Client: How does a minibinder grip a site made of a strand edge, small polar side chains and proline-rich loops? The target is human azurocidin, an antimicrobial protein of neutrophils.

Target sequence: IVGGRKARPRQFPFLASIQNQGRHFCGGALIHARFVMTAASCFQSQNPGVSTVVLGAYDLRRRERQSRQTFSISSMSENGYDPQQNLNDLMLLQLDREANLTSSVTILPLPLQNATVEAGTRCQVAGWGSQRSGGRLSRFPRFVNVTVTPEDQCRPNNVCTGVLTRRGGICNGDGGTPLVCEGLAHGVASFSLGPCGRGPDFFTRVALFRDWIDGVLNNPGP

Starting binder, 64 residues: MPRRIHFAYSYRQLVRILREEPYVEVIFYDPETGEKVDFIRRGDKLTADKEYYLRKIRALLAAE

Here is the predicted structure of the unmutated complex.
Amino acid sequence: IVGGRKARPRQFPFLASIQNQGRHFCGGALIHARFVMTAASCFQSQNPGVSTVVLGAYDLRRRERQSRQTFSISSMSENGYDPQQNLNDLMLLQLDREANLTSSVTILPLPLQNATVEAGTRCQVAGWGSQRSGGRLSRFPRFVNVTVTPEDQCRPNNVCTGVLTRRGGICNGDGGTPLVCEGLAHGVASFSLGPCGRGPDFFTRVALFRDWIDGVLNNPGP
Amino acid sequence: MPRRIHFAYSYRQLVRILREEPYVEVIFYDPETGEKVDFIRRGDKLTADKEYYLRKIRALLAAE
């Protein structure tokens, strides 16, 4: 996160850290006790067999045994991810067991199918990503307030955001983190054009996928 | 196009998935060797990208 502030503990209890060998590489959101929503682009070069999902995390350098829950991935579901065009950059991770819901681990509500978010809407994005291009990951989650940009400066399949007066937005390690608008996960961090914090940031438009998401949640794998 | 991939971290999990799902893709991570094996089932047809594992799993599936 560029241009943001350090989160308080338990400020974003829906936030997931997706890790390979204990190293954070993407964010995500708990959307069901057994499912994390993230970006399909997170797994282009990562081995899901050694990847874990960490819920209730705050300090990436601490074990946090009282708040953290760690899961392996039992399945991945995607719907038409196109890595060449960065389209449909969305993935559902099925956890190996149900998460225990606590003050540190909560579910983020989703928008209804085809629900819209208007240009000018104030949203938040949080993550452990770098504070600048080429920087190290943040030890603690950071967050920034962002504004939804006009659709003519974006793509129909994305929600785009910027920070009007300063550099700000997503960076390396924030991929898959939710864009929260009016208490709902309207976006999933997909990509940015150019250096971090220079905008615009592109989020997958979650409302286009709500019916598919519900289908996956209602028909879990073995 | 929707796609789901399952993961198995033991032979027991792998055999269970392949028995229960007539149309499935499952990636097996062998806990002893660390090998990654991609199995695809389409009805009665089972394929994998590593022949040793394919033969072993076919034998296990036949044994009930």

Consultant: A strand edge offers backbone hydrogen bonds, but water competes for them, so side chains generally have to add a close fit. Here binder residues 1, 3, 5 and 7 pair with the backbone of target G80, E78, M76 and S74. Every structure and outcome we discuss is computed from modelled complexes, not measured.

Client: Real talk, are I5K, H6W and Y9N together bad news for binding?

Consultant: Yes, predicted binding suffers, and the starting design remains the current lead. Binder W6 reaches beyond target S75 to S74, Q94, G221 and P222, and K5 keeps the backbone bond to target M76. But N9 loses the tyrosine's hydrogen bond to target I73, and binder M1 lets go of target G80. No single mutation can be blamed.

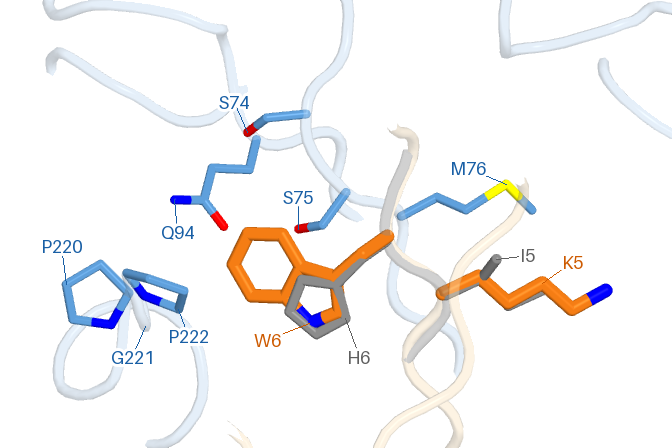
H6W and I5K near target S74, S75, M76, Q94 and P222, with old side chains gray, new ones orange and target residues blue. Dashes in these pictures mark polar contacts in a single prediction; the description keeps to bonds found in a majority of the models.

Client: With R4Q alone, would the binder hold on more firmly?

Consultant: Yes, more firmly in the prediction, so this becomes the current lead. Glutamine keeps the hydrogen bond to target S77 but gives up arginine's contacts with S75 and the N219 backbone. Binder P2 also leaves target W212. These losses don't explain the gain.

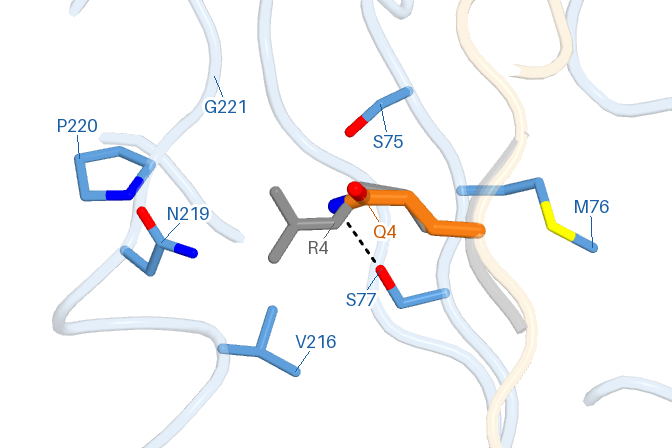
R4Q beside target S75, S77 and N219.

Client: Is weaker binding predicted for F7I with Y29K?

Consultant: No, comparable binding is predicted, and neither is kept. In the binder's first strand, I7 covers much the same patch as phenylalanine, target P48, I73, S75 and M76, though not G49. In the second strand, K29 lies against target G49 and V50 but lacks tyrosine's hydrogen bond to N47. A new salt bridge from binder R3 to target E78 may offset the losses.

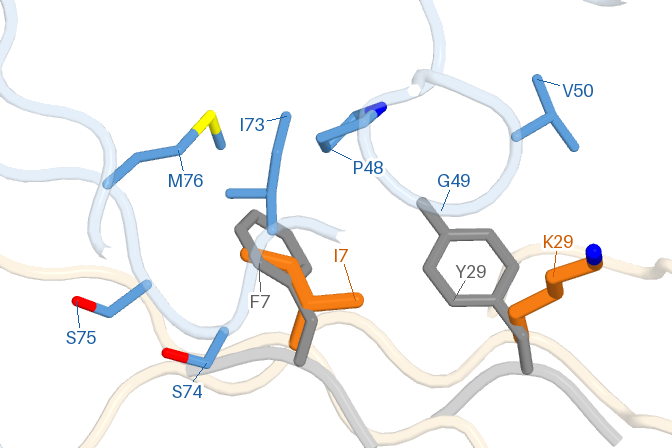
F7I and Y29K around target P48, G49, V50, I73 and M76.

Client: Is combining Q4R, H6W and Y9R bad news?

Consultant: No, mildly good news: predicted binding rises slightly, and all three carry forward. The restored R4 hydrogen-bonds to target S75, Q94 and the N219 backbone. Where histidine meets only target S75, the broad tryptophan ring extends to S74, Q94 and the P220 to P222 tail, plausibly because aromatic rings sit well against prolines. In the binder's loop, R9 preserves the bonds to target G49 and I73. Since H6W also appears in the first candidate, its company seems to matter.

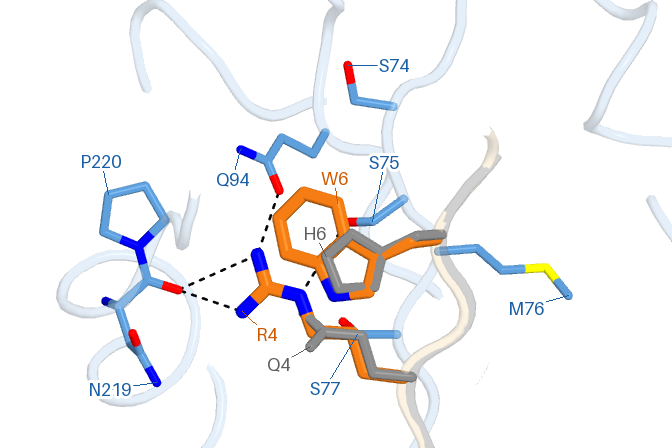
H6W and Q4R with target S74, S75, Q94, N219 and P220.

Client: Would R3N with F7W give a firmer hold?

Consultant: No, a far weaker one is predicted, and the current lead stays. The model cannot place this binder reliably, so there are no new contacts to read. Binder R3 pairs with target E78 through its backbone, while F7 nestles among target P48, G49, I73 and M76. Tryptophan may be too bulky there, though R3N could contribute.

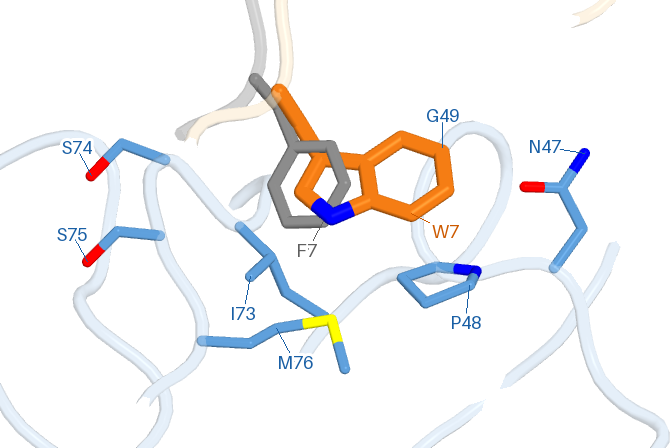
F7W among target P48, G49, I73 and M76.

Client: Should one expect M1G, P2K, W6H and Y29T to bind less well than the current lead?

Consultant: Yes, weaker binding is predicted, so they are dropped. Binder G1 and K2 retain their predecessors' contacts. However, H6 touches only target S75 and P222, and T29 loses the hydrogen bond to target N47. Binder R4 also trades target S75 and Q94 for S77. The smaller side chains at 6 and 29 are plausible causes, but neither is isolated.

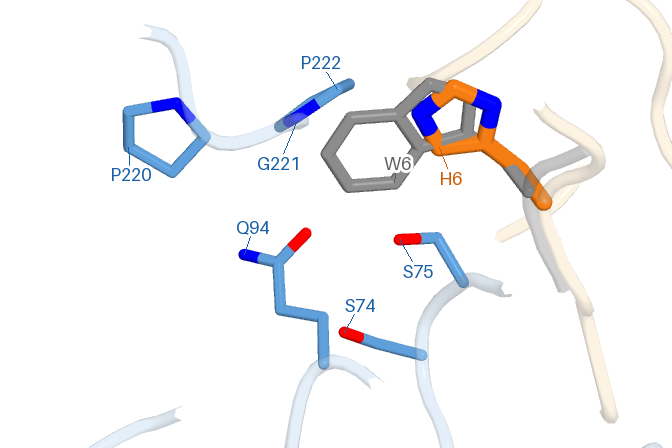
W6H against target S75, Q94 and P220 to P222.

Client: Do M1G, R9Y, Y29K and K56R spell trouble?

Consultant: No, the predicted news is neutral, and the current lead stands. Binder Y9 keeps the bond to the target's I73 backbone and rests against G49 and S72, while K29 loses target N47 and only grazes the neighbouring loop. G1 still pairs with target G80, and position 56, in the binder's second helix, has no lasting contact either way. Small gains and losses may cancel.

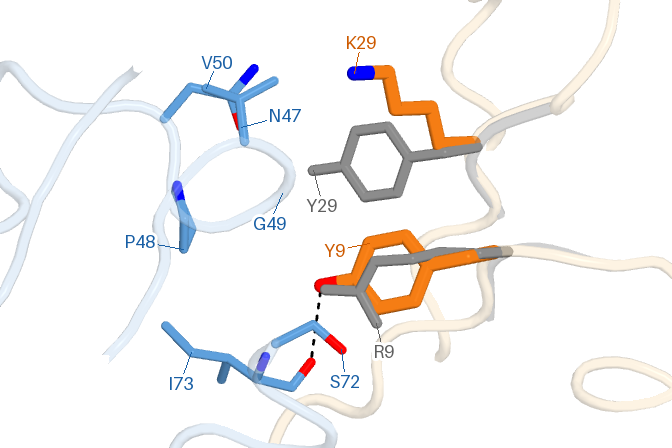
R9Y and Y29K near target N47, G49, V50, S72 and I73.

Client: Given R4I, W6V, E20R and E21Y, would the binder grip more tightly?

Consultant: No, far less tightly by prediction, and none is kept. I4 touches target S75 but cannot make arginine's side-chain hydrogen bonds, and V6 retains only target P222 from tryptophan's wide footprint. At the end of the binder's first helix, R20 loses contact with P222, while Y21 maintains it. Both new strand residues are generally good strand formers, which suggests that strand propensity is not enough.

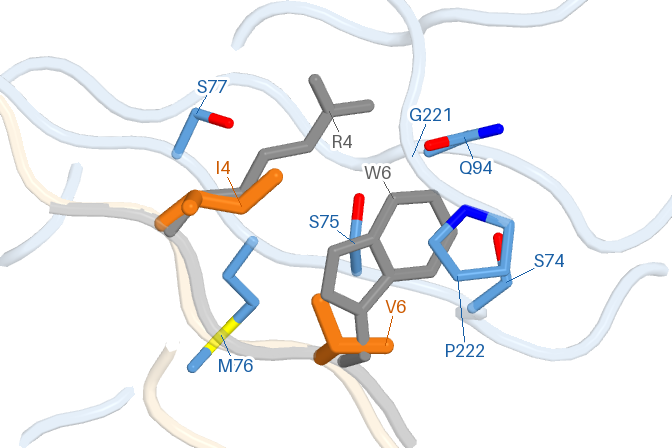
W6V and R4I facing target S75, S77, Q94 and P222.

Client: Would poorer binding be expected with R4L and F7W?

Consultant: Yes, much poorer binding is expected, so the current lead is unchanged. No trustworthy arrangement of the complex emerges. Leucine cannot reproduce arginine's polar bonds to target S75 and Q94, and both candidates carrying F7W lose a well-defined fit. That casts suspicion on bulk at binder position 7 without proving it.

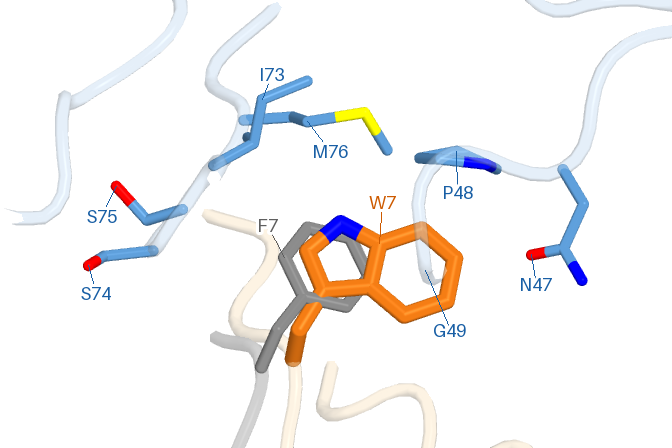
F7W beside target P48, G49 and I73 to M76.

Client: Frankly, is R4A by itself bad news?

Consultant: Yes, computed binding suffers, and arginine stays. Alanine merely brushes target M76 and S77, forfeiting the bonds to S75, Q94 and N219, and binder W6 slips off target P220. Together with the glutamine result, this suggests that position 4 benefits from a polar side chain long enough to reach a hydrogen-bond partner.

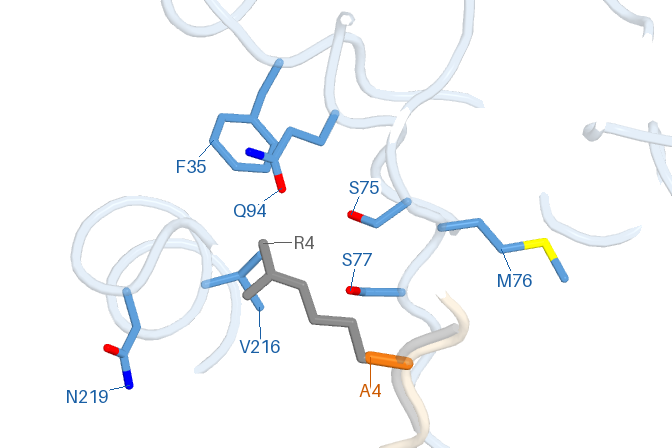
R4A with target S75, M76, S77, Q94 and N219.

Client: Would M1G plus F7I hold the target more firmly?

Consultant: Yes, the modelled hold is firmer, and both join the current lead. The backbone bonds to target G80 and S74 persist. I7 contacts target P48, I73 and M76, a smaller footprint than phenylalanine's. A compact branched side chain may suit this hydrophobic patch, but each mutation also occurs in a neutral candidate, so the credit remains unsettled.

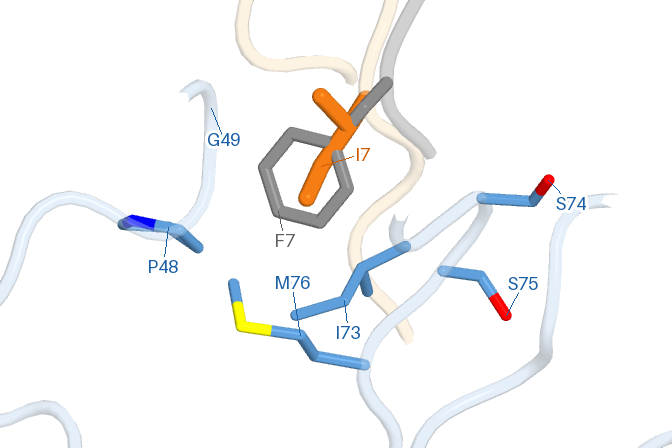
F7I against target P48, I73 and M76.

Client: Is the candidate with R12E and E21M expected to bind less well?

Consultant: No, slightly better binding is expected, and both carry forward. Position 12, in the binder's first helix, makes no persistent target contact before or after. M21 leans on target P222, as glutamate does, and its nonpolar side chain may match the proline ring better. Binder R4 loses a bond to the target's P220 backbone, so the contacts offer no clear explanation.

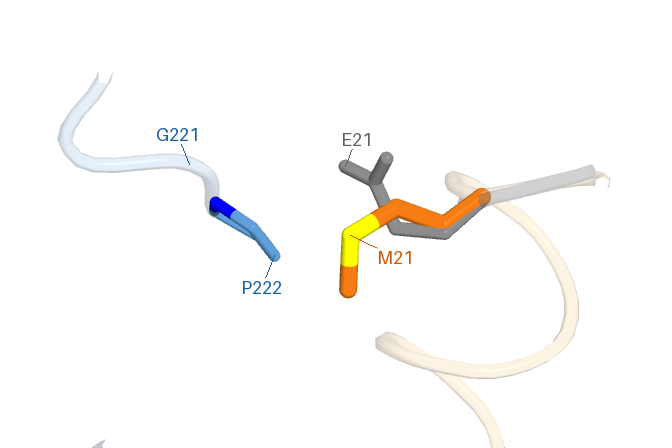
E21M next to target G221 and P222.

Client: Are I17L, E20A, Y29K and K36L bad news for binding?

Consultant: No, good news: predicted binding rises, making this the current lead. From the binder's first helix, L17 settles against target P222, which isoleucine only skims, and A20 stays in touch with it. K29 gives up the hydrogen bond to target N47, but L36, in the third strand, now covers target N47 and G49, where lysine has no steady contact. Binder R3 also gains a salt bridge to target E78. The added nonpolar contact may outweigh losses such as binder W6 leaving target Q94.

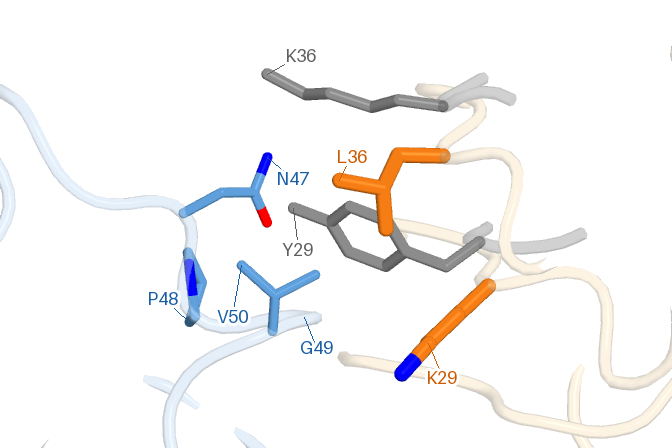
Y29K and K36L along target N47, P48, G49 and V50.

Client: With R3S, I5Y and W6N, would the hold be firmer?

Consultant: No, it is predicted to be far weaker, and they are discarded. The backbone bonds at binder positions 3 and 5 survive, but S3 loses the salt bridge to target E78, Y5 loses isoleucine's packing against target M76, and N6 makes only glancing contact where tryptophan covers target S75, P220 and G221. Binder R4 also loses its bonds to target S75 and Q94. Strand pairing apparently needs side-chain support.

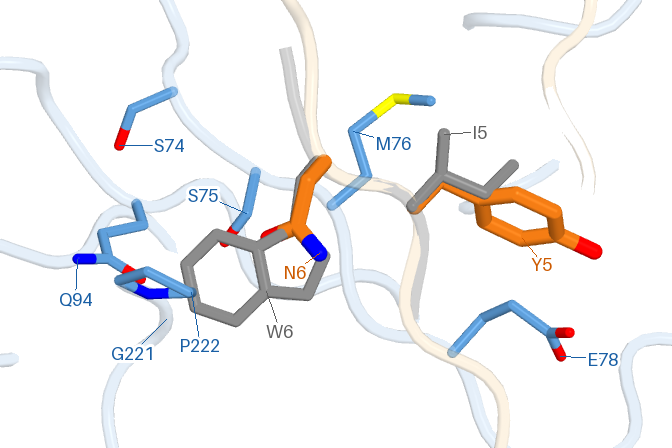
W6N and I5Y near target S75, M76, Q94, G221 and P222.

Client: Which design comes out best overall?

Consultant: The current lead, with far better predicted binding than the start and a confidently modelled interface. It carries M1G, H6W, F7I, Y9R, R12E, I17L, E20A, E21M, Y29K and K36L.

Final sequence: GPRRIWIARSYEQLVRLLRAMPYVEVIFKDPETGELVDFIRRGDKLTADKEYYLRKIRALLAAE

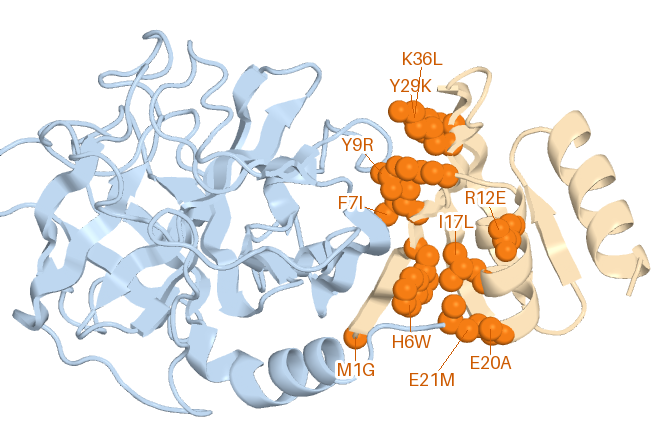
The final complex, with the target pale blue, the binder pale orange and side chains that differ from the start as orange spheres.

Client: So what does this target want from a binder?

Consultant: The predictions favor a strand paired with the target's S74 to G80 edge, supported especially by binder positions 4, 6 and 7. They favor a long hydrogen-bonding side chain at 4, arginine or glutamine; a broad tryptophan at 6, between target S75 and the proline-rich tail; and a moderately sized hydrophobic residue such as isoleucine at 7, against target P48 and I73.

Around these, the favored design sets R3 beside target E78, I5 on target M76 and R9 at the target's I73 backbone. Nonpolar binder residues at 17, 20 and 21 meet target P222, and L36 meets target N47 and G49.

The predictions disfavor alanine at 4. Less certainly, because these mutations come in groups, they also disfavor isoleucine or leucine there, lysine or tyrosine at 5, shrinking the tryptophan at 6, and tryptophan at 7.